The target is methylated-DNA--[protein]-cysteine S-methyltransferase from Verrucomicrobiota, possibly just one domain of it: MLCYDTYVLGNLTCTYVFTDVGLVSFEPEAKATKWRPSADWRRRLDDHFSGKSKLTDFDMAGTAFQKTVWRAIADIPRGETRTYTELAQIVGKPKAARAVASACAQNPLLFVIPCHRVVAKHGLGGYKYGTALKQQLLEQELC

The starting antibody Fv, numbered sequentially along each chain: VH: EVQLVESGGNLVQPGGSLRLSCEVSGFTISTYNMSWVRQAPGQGLEWLSIIYLYGDIYYAESVKDRFTISRPDSKNTLYLQMNSLRAEDTGTYFCARQNFKLSDGIDVWGQGTTVTVSS VL: DIQMTQSPSSLSASVGDRVTITCQASQDIDDELNWYQQKPGKAPKLLIYGASNLYTGVSSKFSGSGSGTHFTLTISSLQPEDIATYYCQQTYSSTKSFGGGTKVEIK

All structures and binding effects here are computed predictions, not measurements.

## Mutant 1

The swaps are heavy-chain Leu53Asp and light-chain Tyr92Trp. Leu53 rests against target Ile90, and Tyr92 against target Lys95. The short version for this pair: likely much worse binding, so the starting design stays the running best. No reliable bound structure emerges. A charge beside greasy Ile90 is a plausible problem, but the bulkier Trp could also contribute.

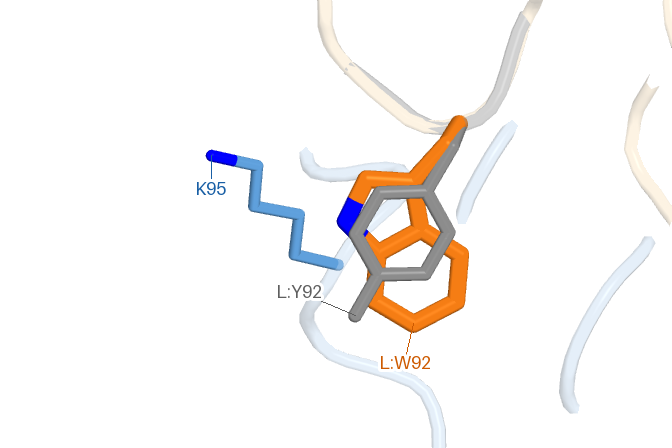
Light-chain Tyr92Trp overlaid on the earlier pose near target Lys95, with the old side chain gray, the new one orange and target residues blue. These views use one predicted model apiece and draw its polar contacts as dashes; the text goes by what most predictions agree on, which may be fewer bonds.

## Mutant 2

Next come heavy-chain Phe100His and Asp104Ser, both in CDR-H3. Phe100 lies against target Arg82 and Ile90, while Asp104 touches target Gln89. If we introduce these swaps, the prediction is far looser binding, and neither is kept. The complex is too uncertain to read contacts from. Polar His may be a poor partner for Ile90, though the two effects are not separated.

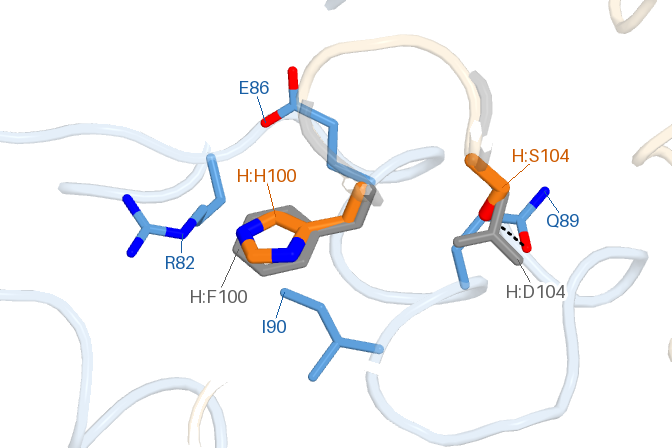
Heavy-chain Phe100His and Asp104Ser with target Arg82, Glu86, Gln89 and Ile90.

## Mutant 3

Heavy-chain Tyr52Asn and Leu53Phe change neighbors in CDR-H2. Tyr52 covers target Gln89 and Gly92, and Leu53 meets Ile90. The modelled interaction loses a great deal of strength against the running best, so both are dropped. Again there is no dependable placement. Asn probably cannot replace the ring's broad surface, and Phe may crowd Ile90.

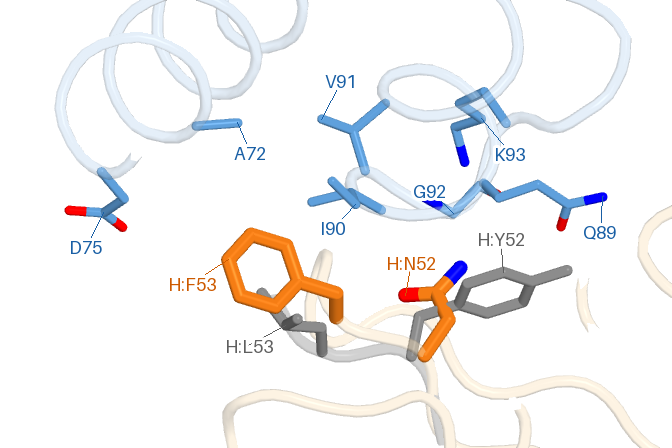
Heavy-chain Tyr52Asn and Leu53Phe overlaid on the earlier pose, near target Gln89, Ile90 and Gly92.

## Mutant 4

Heavy-chain Leu53Val and Phe100Val shrink two residues that touch target Ile90, with Phe100 also reaching Arg82. Adding them should make predicted binding tighter, and this becomes the running best. Val53 keeps its Ile90 contact, while Val100 leaves Arg82 and settles against Glu86, Gln89 and Ile90. Compact nonpolar groups seem to fit this helix well, although neither swap can claim the gain alone.

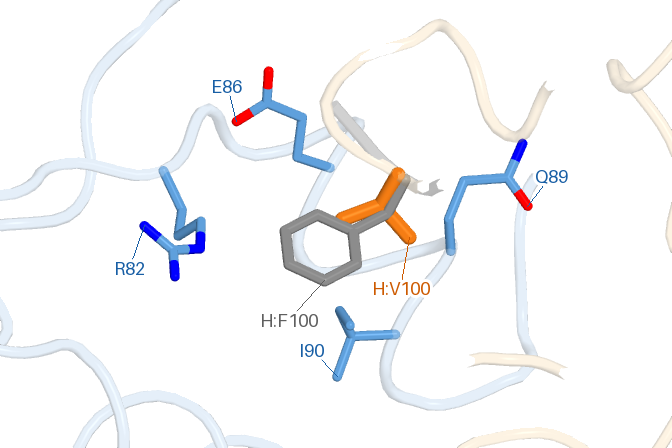
Heavy-chain Phe100Val with target Arg82, Glu86, Gln89 and Ile90.

## Mutant 5

In CDR-L3 we have light-chain Ser93Ala and Lys96Thr. Ser93 only grazes target Pro94, whereas Lys96 hydrogen bonds to target Gln89. The short version: binding is likely much worse, and the running best stands. The prediction finds no convincing arrangement. Thr is probably too short to reach Gln89, making it the stronger suspect.

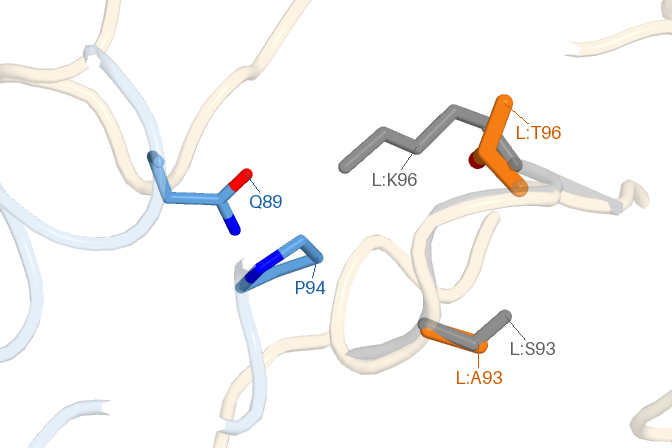
Light-chain Ser93Ala and Lys96Thr overlaid on the earlier pose, beside target Gln89 and Pro94.

## Mutant 6

Light-chain Tyr92Asp and Ser93Asp put two acids in CDR-L3. Tyr92 leans on target Lys95, and Ser93 brushes Pro94. With these in place, we expect tighter binding, and both join the running best. Asp92 forms a salt bridge with Lys95, while Asp93 only skims Pro94 and Lys95. Negative charge plausibly complements this lysine-bearing target loop, with the salt bridge the most visible explanation.

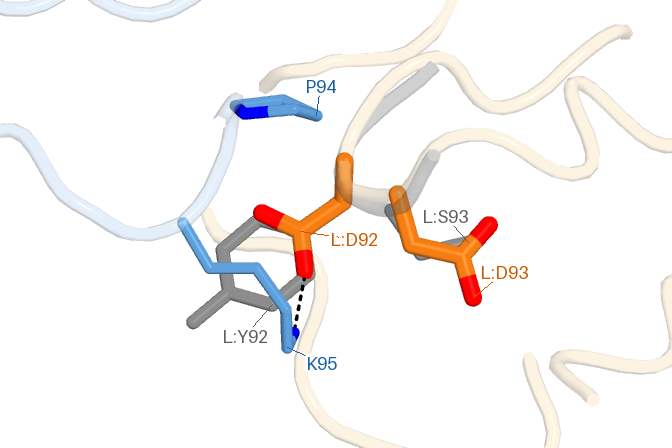
Light-chain Tyr92Asp and Ser93Asp with target Pro94 and Lys95.

## Mutant 7

The swaps are light-chain Thr91Ser and Asp93Asn. Thr91 hydrogen bonds to target Gln89 through its own backbone, and Asp93 sits lightly against Pro94 and Lys95. The predicted interaction roughly keeps the strength of the running best, which stays as it is. Ser91 retains the bond, as makes sense for a backbone contact, and Asn93 rests on Lys95. The charge at 93 appears dispensable.

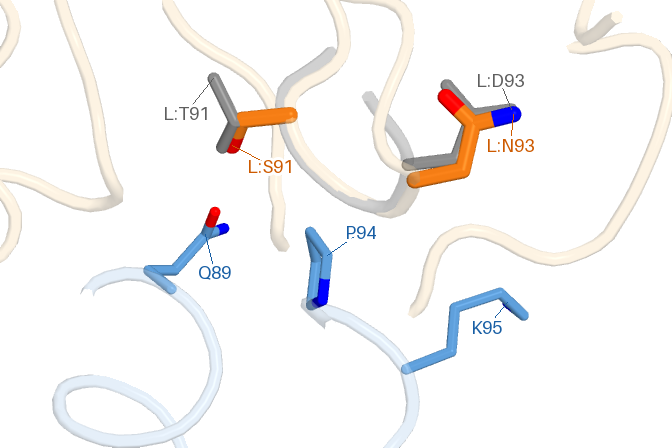
Light-chain Thr91Ser and Asp93Asn with target Gln89, Pro94 and Lys95.

## Mutant 8

Heavy-chain Tyr58His comes with heavy-chain Asp104Ser. Tyr58 hydrogen bonds to the backbone of target Gly92, and Asp104 touches Gln89 without such a bond. Adding the pair should make modelled binding tighter, giving a new running best. His58 retains only a faint contact with Gly92, but Ser104 gains a hydrogen bond to Gln89. That bond may outweigh the lost one, though neither swap is tested alone. Ser104 also appears in mutant 2, which points to His100 as the trouble there, albeit on a different background.

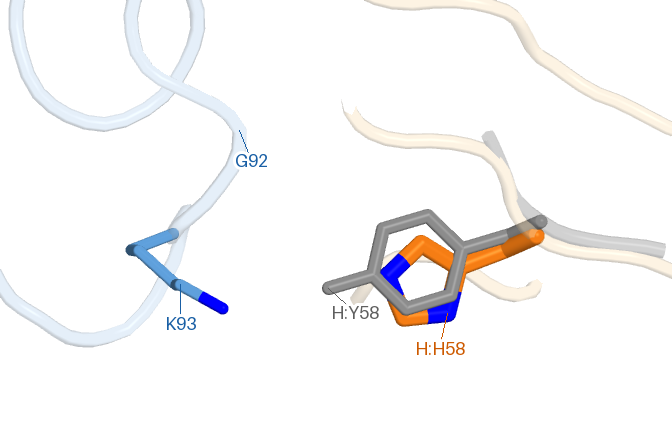
Heavy-chain Tyr58His with target Gly92 and Lys93.

## Mutant 9

Here we try heavy-chain Asn33Asp and Ser104Thr. Asn33, in CDR-H1, hydrogen bonds to the backbone of target Gln89, and Ser104 bonds to the same residue. In short, expect much worse binding, so neither carries forward. Both bonds disappear: Asp33 just grazes Gln89 and Ile90, and Thr104 merely presses against Gln89. Asp lacks the amide that can donate to a backbone carbonyl, and Thr's extra methyl may turn its hydroxyl away.

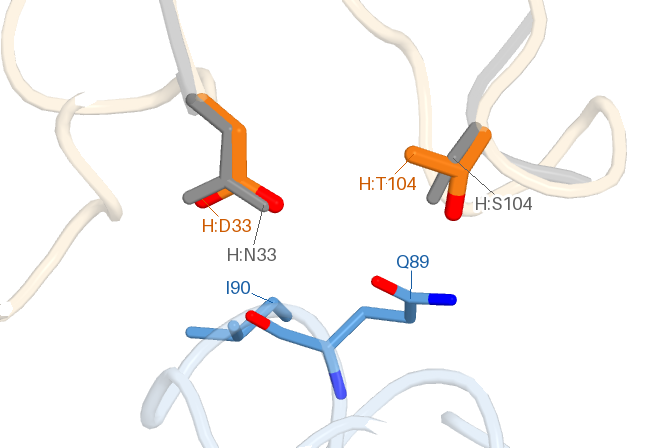
Heavy-chain Asn33Asp and Ser104Thr with target Gln89 and Ile90.

## Mutant 10

Heavy-chain Ser104Gly is paired with light-chain Asp31Asn. Ser104 hydrogen bonds to target Gln89, and Asp31, in CDR-L1, makes a salt bridge with target Lys121. If we introduce both, we see looser predicted binding and keep the running best. Gly104 makes no lasting contact, and neutral Asn31 hardly reaches Lys121. Either lost polar interaction could account for the decline.

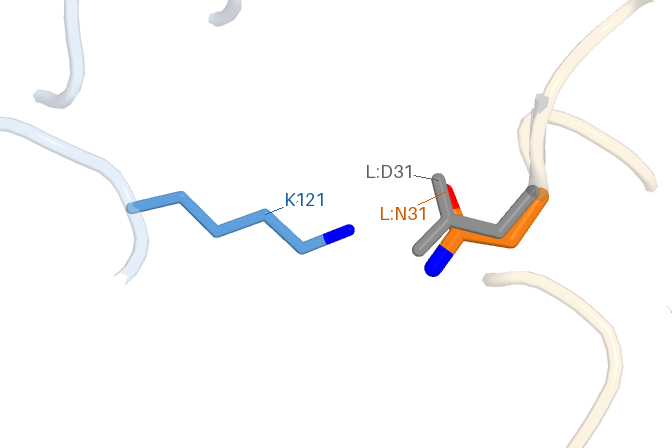
Light-chain Asp31Asn with target Lys121.

## Mutant 11

This mutant combines heavy-chain Ser104Gly with light-chain Asp92Trp. The old residues supply a hydrogen bond to target Gln89 and a salt bridge to Lys95, respectively. The computed interaction loses strength against the running best, and the swaps are discarded. Gly104 again lacks a stable contact, while Trp92 lies along Lys95. A ring there probably offers less than a charge pair, but the missing serine clouds the comparison.

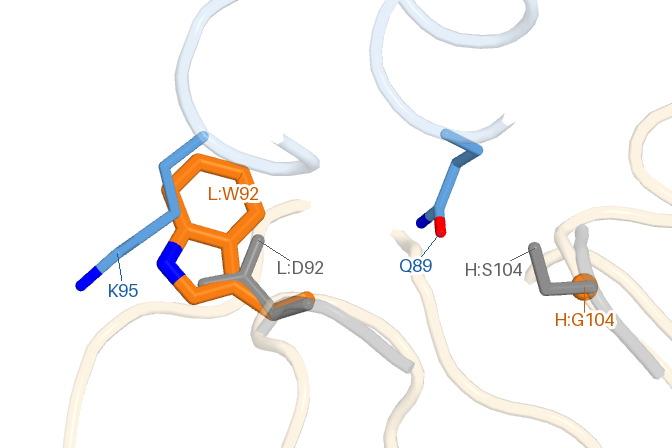
Light-chain Asp92Trp and heavy-chain Ser104Gly with target Lys95 and Gln89.

## Mutant 12

Light-chain Asp92Glu and Lys96Leu alter the salt bridge partner of target Lys95 and a hydrogen bond partner of Gln89. Adding them should make binding weaker in the model, so the running best holds. Glu92 only brushes Pro94 and Lys95, and Leu96 has no consistent contact. Leu has no side-chain donor for Gln89, and Glu loses the bridge despite its charge, suggesting that length matters at 92.

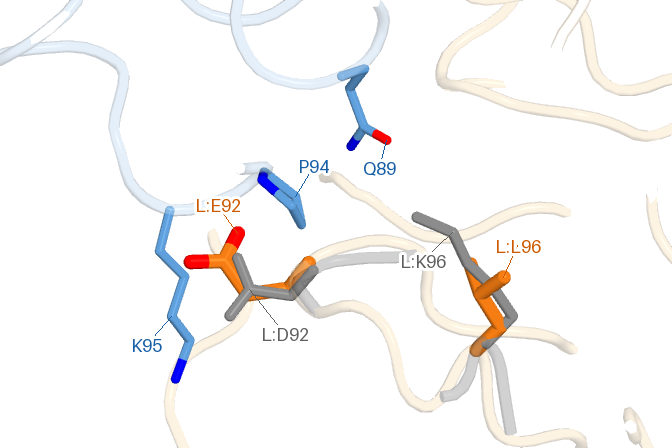
Light-chain Asp92Glu and Lys96Leu with target Gln89, Pro94 and Lys95.

## Mutant 13

Now take light-chain Asp93Leu and Ser94Asn. In the current running best, Asp93 rests on target Lys95, while Ser94 skims Gly92 and Pro94. The short version is likely no real change in binding, and neither is adopted. Leu93 still meets Lys95, Asn94 sits against Pro94, and the unchanged Asp92 adds some packing with Lys95. These two positions seem fairly permissive.

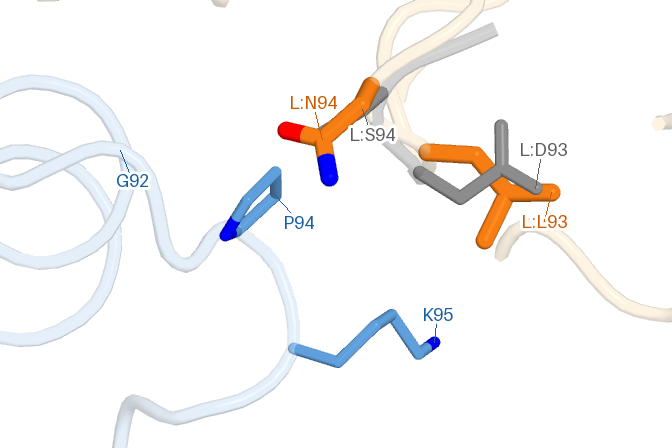
Light-chain Asp93Leu and Ser94Asn with target Gly92, Pro94 and Lys95.

## Mutant 14

The swaps are heavy-chain Ser104Arg and light-chain Asp93Ser. Ser104 hydrogen bonds to target Gln89, and Asp93 lies against Lys95. Introducing them gives far looser predicted binding, leaving the running best unchanged. No trustworthy complex forms. Since position 93 accepts several residues, including Ser at the start, the likelier cause is the long, charged Arg crowding the space beside Gln89.

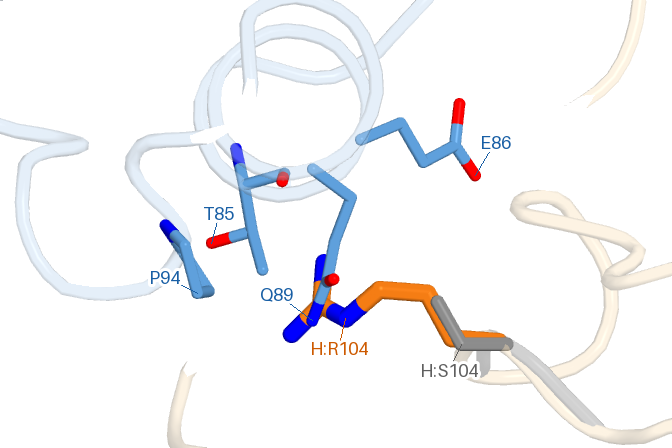
Heavy-chain Ser104Arg overlaid on the earlier pose, near target Thr85, Glu86, Gln89 and Pro94.

## The overall best

Mutant 8 is the best design, with a confidently modelled interface and far better predicted binding than the start. It carries heavy-chain Leu53Val, Tyr58His, Phe100Val and Asp104Ser, plus light-chain Tyr92Asp and Ser93Asp.

Its sequence is: VH: EVQLVESGGNLVQPGGSLRLSCEVSGFTISTYNMSWVRQAPGQGLEWLSIIYVYGDIHYAESVKDRFTISRPDSKNTLYLQMNSLRAEDTGTYFCARQNVKLSSGIDVWGQGTTVTVSS VL: DIQMTQSPSSLSASVGDRVTITCQASQDIDDELNWYQQKPGKAPKLLIYGASNLYTGVSSKFSGSGSGTHFTLTISSLQPEDIATYYCQQTDDSTKSFGGGTKVEIK

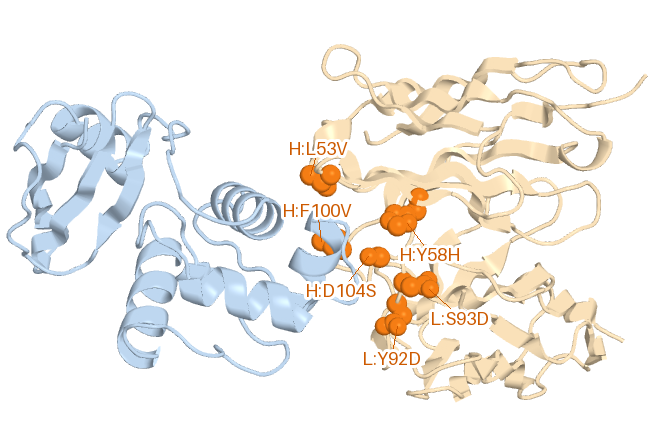
The whole final complex, with the target pale blue, the binder pale orange and side chains that differ from the start as orange spheres.

## What this target wants

The predictions favor a ring of hydrogen bonds around target Gln89, from heavy-chain Asn33 and Ser104, light-chain Lys96 and the backbone of light-chain 91. Next door, target Ile90 suits compact nonpolar residues, with Val at heavy-chain 53 and 100. Heavy-chain Tyr52 covers Gln89 and Gly92. Heavy-chain Tyr54, never varied, spans target Thr68, Arg71, Ala72 and Ile90 and hydrogen bonds to Asp75.

Around that core, the models favor matched charges: light-chain Asp92 with target Lys95 and light-chain Asp31 with Lys121, alongside the unvaried pairs of heavy-chain Asp56 with Lys93 and heavy-chain Lys101 with Glu86. Light-chain 93 and 94 leave room for variation.

Because the swaps come in pairs, individual blame remains an inference. Still, the predictions argue against breaking the Gln89 bonds, placing Gly or anything bulkier than Ser at heavy-chain 104, putting charged, polar or aromatic side chains at heavy-chain 53 and 100, and giving up the short acids that face the target's lysines at light-chain 31 and 92.